The target is the Stress responsive A/B Barrel Domain from Actinomycetes.

Target sequence: MPVAHVVTFTFVPGTPPETIAALSDGLRAVSAACTGIESYHHGGDLGLRPGTADYAIAAVFSDRDALARYLTHPEHLRVNADFGPIIAAKSSAQFAAGHQEQKVGRP

Starting minibinder sequence: GRVVEVDGNFVRIQFDDVREIFEAFRLARRYAEEYDYDYRVEMEKIEEDEDGEELMALVITLRDRETGEEYTIELVGYSEEEILEWQF

The two are predicted to dock like this:
Amino acid sequence: MPVAHVVTFTFVPGTPPETIAALSDGLRAVSAACTGIESYHHGGDLGLRPGTADYAIAAVFSDRDALARYLTHPEHLRVNADFGPIIAAKSSAQFAAGHQEQKVGRP
Amino acid sequence: GRVVEVDGNFVRIQFDDVREIFEAFRLARRYAEEYDYDYRVEMEKIEEDEDGEELMALVITLRDRETGEEYTIELVGYSEEEILEWQF
Repeated sequence: MPVAHVVTFTFVPGTPPETIAALSDGLRAVSAACTGIESYHHGGDLGLRPGTADYAIAAVFSDRDALARYLTHPEHLRVNADFGPIIAAKSSAQFAAGHQEQKVGRP
Repeated sequence: GRVVEVDGNFVRIQFDDVREIFEAFRLARRYAEEYDYDYRVEMEKIEEDEDGEELMALVITLRDRETGEEYTIELVGYSEEEILEWQF
């Protein structure tokens, strides 16, 4: 059963853009090192609405074991160690991604 | 943090604040980059405290790429839940 993993962040005020770019580079390295990732998207908030977070990760793993390997992967632990200090707040959810909503109207 | 064990290339350090663990990782990474060591991080269950809670360790291993000699730093004092709270 595929598992979606979604995370949003708010950064500590004054966090330099180059540090955020380094976070993005680290996440790219994690996604390249882990097996069982069906999709992996991450990036800074586009500022399209008020009250949004600063950054997000949206990923789909092939199963719960793939997500577990990601969460404890050495590269993931390193990214969390390096960039945890600039994260002022985060929120996350994991949910079943094998059931996808279909577009309405066409048999 | 407080050194609670040393045995050759092994050091165990106890921390009071999870954020100190992230500082230890940063310093280990700088060392690995400076000396061109391999660098890996693992999470292990090590024992239970007096209340029956599992204690976790974050284990940093630096390996000299030329000689294969390894240096291990074990960071202790936290439950799995406390460590995972900081993960993303």

Every structure and effect on binding described here was computed, and none was measured in a laboratory.

The first variant made the binder swaps F25M, Q87M and F88A, which together were a predicted loss for binding. In the starting design, F25 on the first helix rested against target A81, and Q87 in the tail hydrogen-bonded to target H76 and N80. The terminal F88 nestled among target F9, L23, L27, V79 and I87. The variant could not be placed reliably on the target. Alanine was probably too small for that hydrophobic pocket, although the other swaps may have contributed. The starting sequence remained the working design.

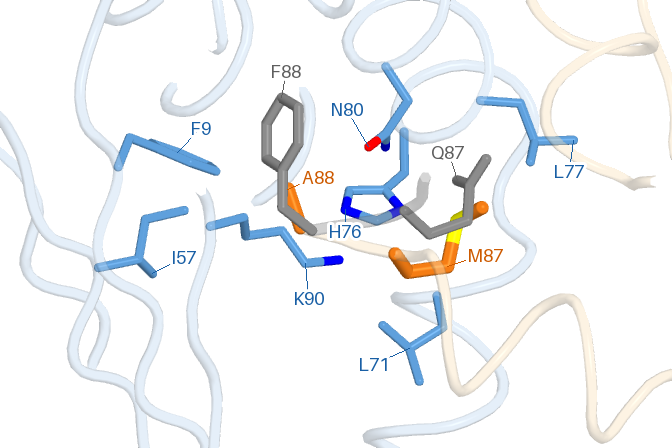
F88A and Q87M are shown with old side chains in gray, new ones in orange, and target residues including F9, H76 and N80 in blue. Each close-up shows one of several predicted models, with close polar atoms joined by dashes; the description keeps to bonds found in a majority of the models.

The bottom line on Y39W and E42W, both in the binder's third strand, was poorer predicted binding. Y39 had leaned on target R78, while E42 had only grazed target L77. The tryptophans offered more nonpolar surface, but no dependable arrangement of the complex emerged to show what either did, and both were dropped.

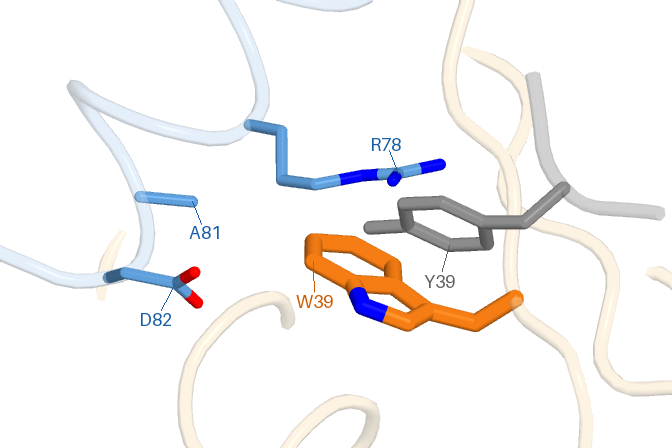
Y39W is shown beside target R78, A81 and D82.

Against the target, R29G, E85L and Q87R made for a worse predicted binder. R29 on the first helix had formed a salt bridge with target D82, while E85 on the second helix and Q87 had bonded through their backbones to target K90. The new binding geometry was uncertain. Glycine cannot form that salt bridge and tends to loosen helices, which may explain part of the loss.

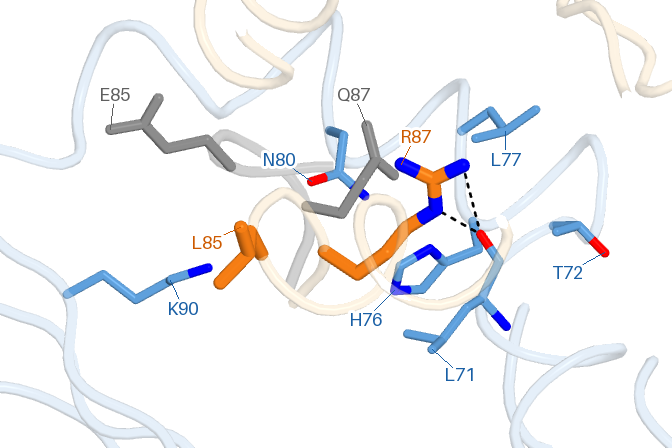
Q87R and E85L appear with target L71, H76, N80 and K90.

F25L with W86F, compared with the working design, was predicted to reduce affinity. F25 had covered target A81, whereas W86 on the second helix had only brushed target N80 and K90. Both swaps shrank a hydrophobic side chain, but without a trustworthy model of the complex, neither could be singled out.

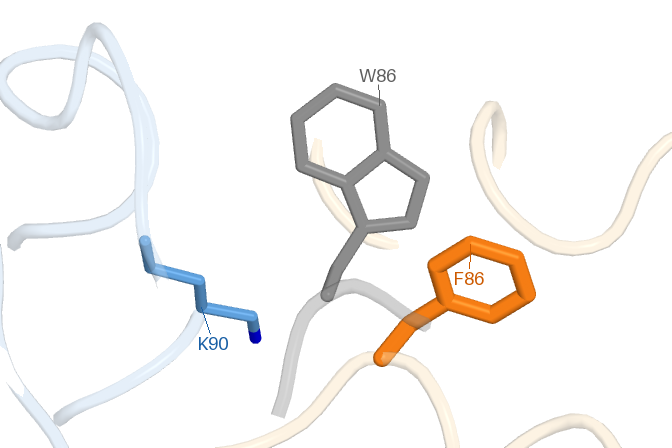
W86F is drawn with target K90.

The consequence of I83M and F88L was strengthened binding in the prediction. Binder position 83 made no lasting contact before or after. L88 gave up target L23, L27 and V79 but stayed against F9, N80 and I87, and its backbone kept hydrogen bonds to target H5 and N80 while adding one to Y70. Leucine may have let the chain end settle more comfortably.

Elsewhere, binder F22 and F25 gained target L77 and binder R26 reached target A81, while binder R29 and Y39 lost some packing. Both swaps entered the working design.

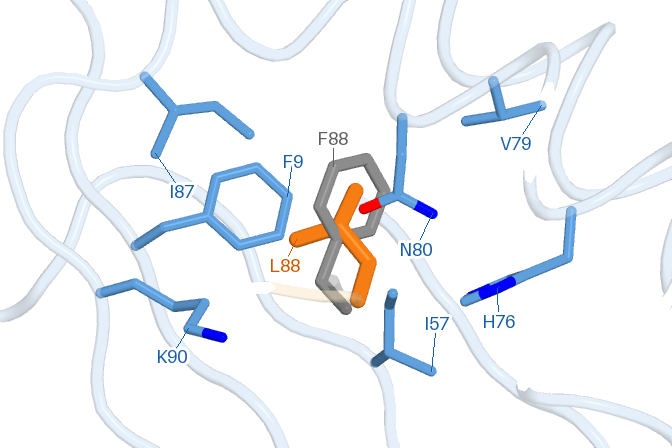
F88L is shown among target F9, V79, N80 and I87.

E85D with W86F amounted to a large predicted loss for binding. The backbones of E85 and W86 had both bonded to target K90, and the tryptophan by now lay against target N80 and G84. The variant found no convincing position on the target, so the contacts did not explain why such conservative swaps cost so much.

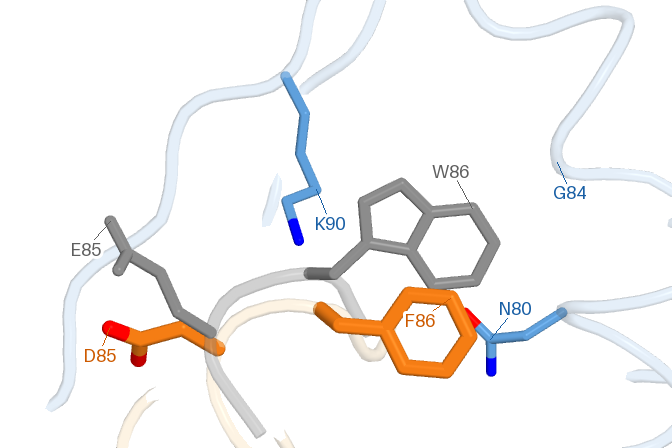
W86F and E85D appear beside target N80, G84 and K90.

For R26N, R29F and E85L, the bottom line was much poorer predicted binding. On the first helix, R26 had touched target A81, and R29 had paired with target D82 despite lying near the positive target R78. E85 had supplied a backbone bond to target K90. No reliable complex was obtained. Removing the arginines may have sacrificed more than relief from charge repulsion could repay, though E85L clouded that reading.

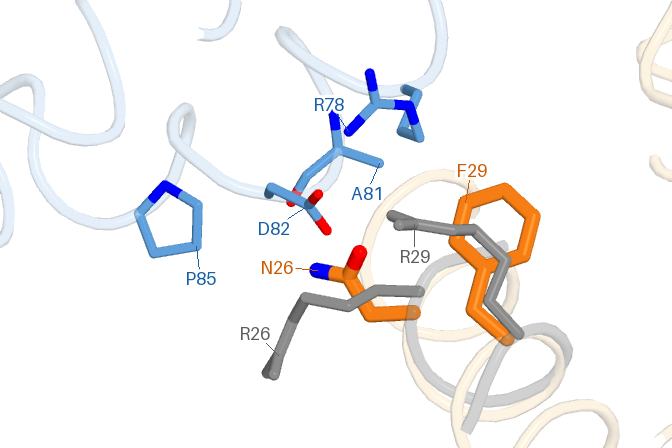
R29F and R26N are shown with target R78, A81, D82 and P85, with the variant laid onto the earlier design's pose.

L84E and Q87A made for a far worse binder in the prediction. L84 on the second helix had scarcely reached target L71. Q87, however, had fitted against target L71, H76 and N80 and hydrogen-bonded to the backbone of that leucine. The variant's placement was unresolved, but trimming this well-connected side chain to a methyl group seemed the likelier cause.

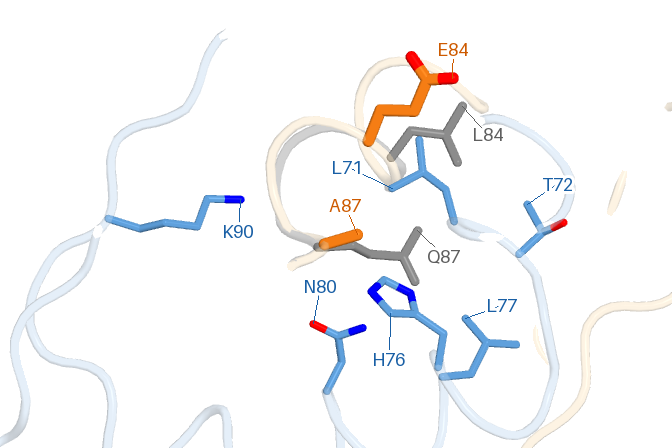
Q87A and L84E are drawn with target L71, H76, L77 and N80.

Y78F, W86F and Q87M, compared with the working design, were predicted to enhance affinity greatly. Binder position 78, in a loop, had no consistent contact in either form. F86 kept target N80 but let go of G84. M87 lost the glutamine's hydrogen bond to target L71, yet retained its packing partners and added target L77. Both backbone bonds to target K90 survived, and binder R29 no longer sat close to the like charge of target R78.

A flexible, nonpolar methionine plausibly suited the two target leucines. Still, Q87M and W86F had each appeared in losing variants, so the gain belonged to the combination. All three swaps were carried forward.

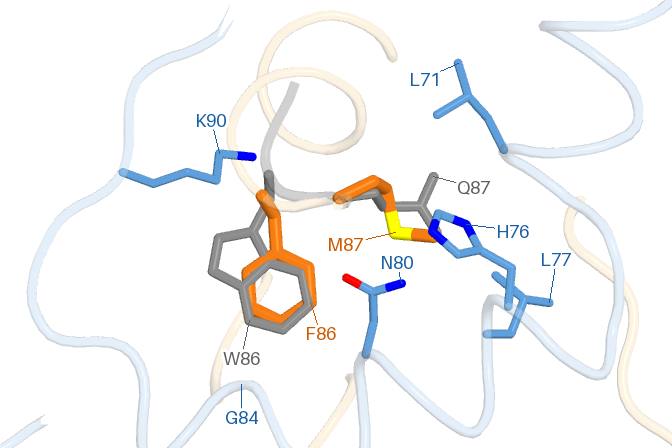
Q87M and W86F are shown against target L71, H76, L77, N80 and K90.

The predicted consequence of V18I and E85D was stronger binding. Binder position 18, on the first helix, had no regular partner on the target either way, and D85 made the same backbone bond to target K90 as E85. These contacts did not account for the gain. Both swaps were kept, although E85D had been part of a large loss in an earlier background.

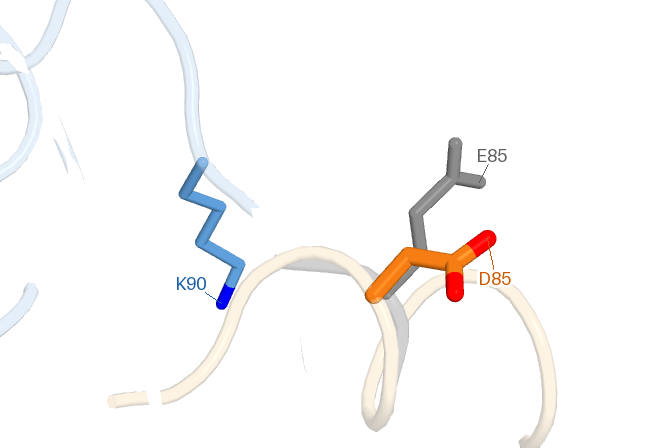
E85D appears next to target K90.

Taken together, F25L, L58M and F86M were a heavy loss for modelled binding. F25 had spanned target L77, R78 and A81, whereas leucine reached only A81. M58 on the fourth strand preserved contact with target L77, but M86 merely skimmed target N80 and K90, losing its backbone bond. Binder F22 also left target L77, and binder Y39 lost a hydrogen bond to target R78. The aromatic rings may have helped seat their neighbors.

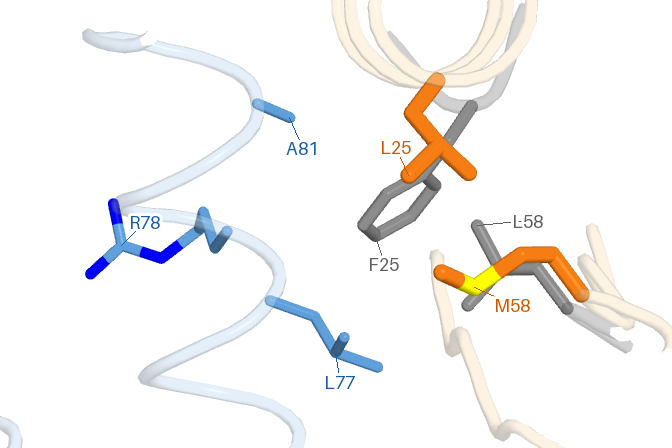
F25L and L58M are drawn with target L77, R78 and A81.

The verdict on L84R and L88Q was much poorer computed binding. R84 remained at the fringe of the interface. Q88 left target F9 and I87 for V7, K90 and a hydrogen bond to S92, and its backbone lost target Y70 and N80. Binder D85 and M87 also lost their backbone bonds to target K90. A polar amide was probably unsuited to the hydrophobic pocket and drew the tail out of place.

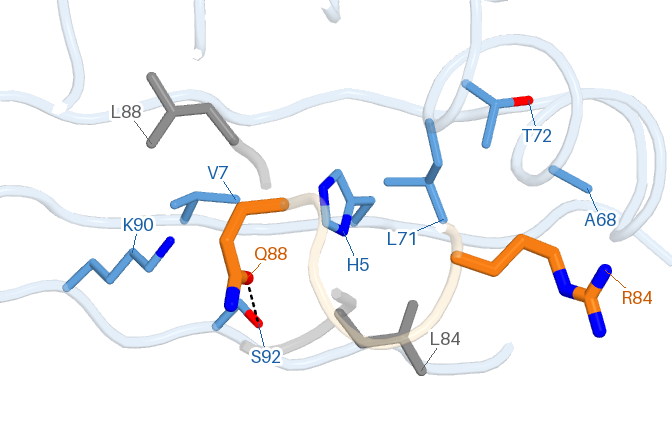
L88Q and L84R are shown with target H5, V7, L71, K90 and S92.

Against the target, V41S, E42S and L88F were expected to make a worse binder. On the third strand, V41 had pressed on target P74 and L77, which serine hardly reached, while position 42 stayed marginal. F88 regained target L23, L27 and V79, but binder F25 and Y39 lost their hold on target R78. Filling the pocket more fully apparently either did not help or could not offset the loss of the valine.

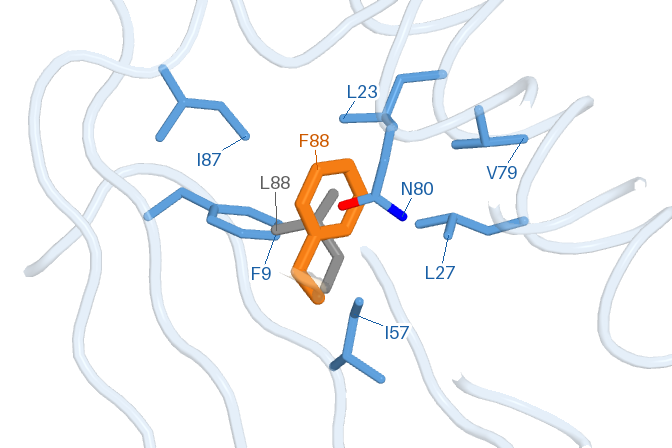
L88F appears among target F9, L23, L27, V79 and I87.

Relative to the working design, E44R, E80K and L84E were predicted to raise affinity. Binder positions 44, on the third strand, and 80, on the second helix, made no persistent contacts, and E84 only brushed target L71. Binder M83 gained target T72, while binder L88 lost its bond to target Y70. The altered surface charges may have mattered, but the contacts gave no clear reason. All three swaps joined the working design.

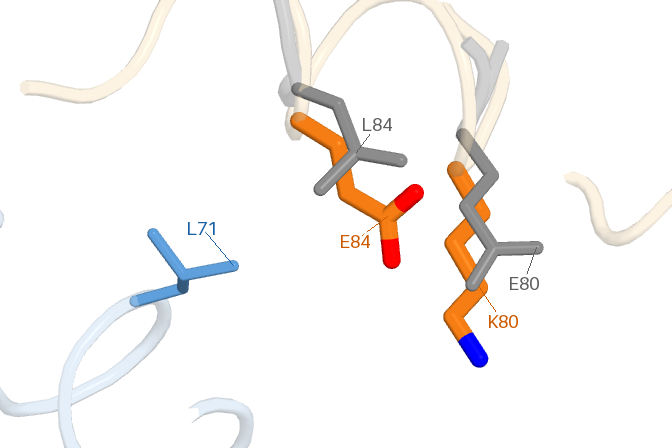
L84E and E80K are drawn with target L71.

F22V with E84W came out as a large predicted loss for binding. F22 on the first helix had covered target L77, N80 and A81, whereas valine met L77 and R78. W84 gained packing on target L71 and a backbone bond to K90, but the binder shifted, and its F25 and R26 both left target A81. The new contacts seemingly did not compensate for displacing the helix.

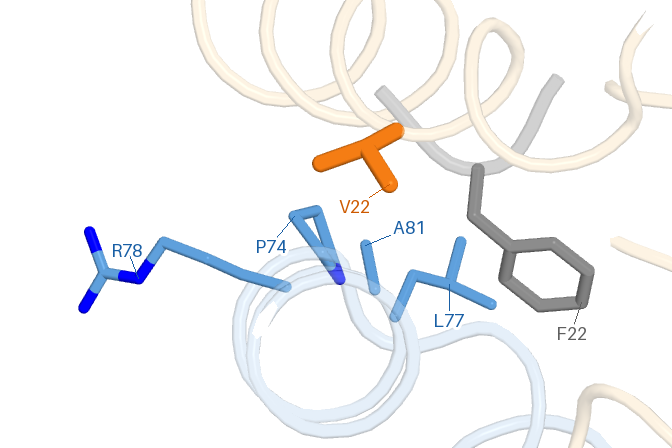
F22V is shown with target P74, L77, R78 and A81, with the old binder laid onto the new pose.

The computed consequence of F22R and M43R was greatly weakened binding. R22 abandoned the phenylalanine's site for target G84 and the backbone of target I87. On the third strand, R43 kept target T72 but lost L77, as did binder F25. Both swaps replaced nonpolar neighbors of that target leucine with charged ones, which probably broke up the hydrophobic cluster around it.

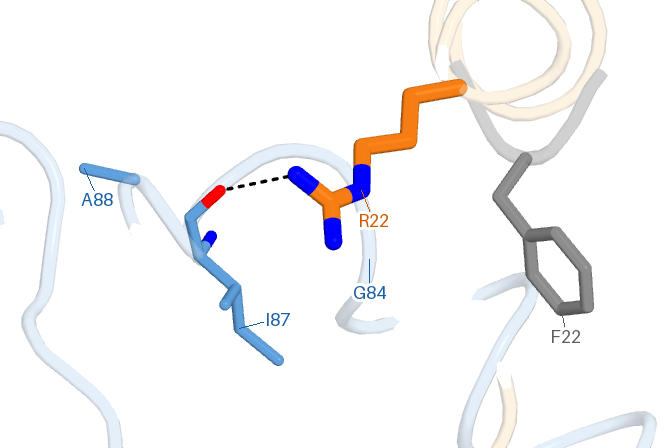
F22R appears with target G84, I87 and A88, with the old binder laid onto the new pose.

R29E, M83Y and D85A made for a far worse predicted binder. Reversing the charge at binder position 29 moved its salt bridge from target D82 to R78. Y83 traded target T72 for packing and a hydrogen bond at L71, and A85 retained the backbone bond to target K90. Meanwhile, binder F25 lost target R78 and binder M87 lost target L77. That lost packing may have outweighed the new polar bonds, though no single swap could be blamed.

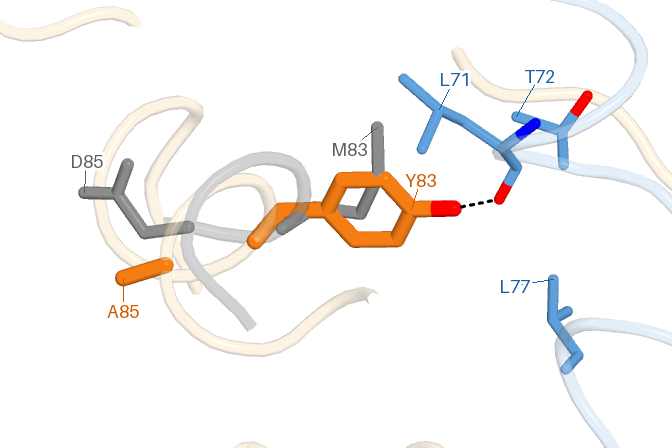
M83Y and D85A are shown with target L71, T72 and L77.

The best design overall carried V18I, E44R, Y78F, E80K, I83M, L84E, E85D, W86F, Q87M and F88L. It was predicted to bind far better than the start, with a confidently modelled interface.

Final sequence: GRVVEVDGNFVRIQFDDIREIFEAFRLARRYAEEYDYDYRVEMRKIEEDEDGEELMALVITLRDRETGEEYTIELVGFSKEEMEDFML

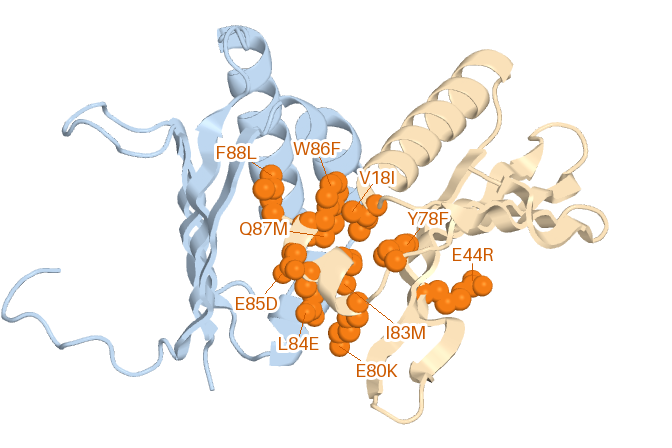
The whole final complex is shown with the target in pale blue, the binder in pale orange, and side chains that differ from the start as orange spheres.

The predictions favored a binder that covered the target helix around L77 and A81 with nonpolar side chains: aromatic F22 and F25, supported by V41, M43 and L58. At the edge of this patch, binder R26 bonded to the backbone of target A81, binder R29 paired with target D82, and binder Y39 bonded to target R78.

They also favored a well-seated tail, with the backbone of binder residues 85 to 87 bonded to target K90 and an aromatic ring at 86. The preferred combination placed methionine at 87 against target L71, H76, L77 and N80, and leucine at 88 against target F9 and I87, its backbone bonded to target H5 and N80.

The binder changes to avoid, by these predictions, were smaller side chains at 22, 25 or 41, charge at 22 or 43, loss of R29, alanine or arginine at 87, and a tiny or polar residue at 88. Because every variant combined swaps, and some gains came without an explanatory contact, each of these preferences remained an inference.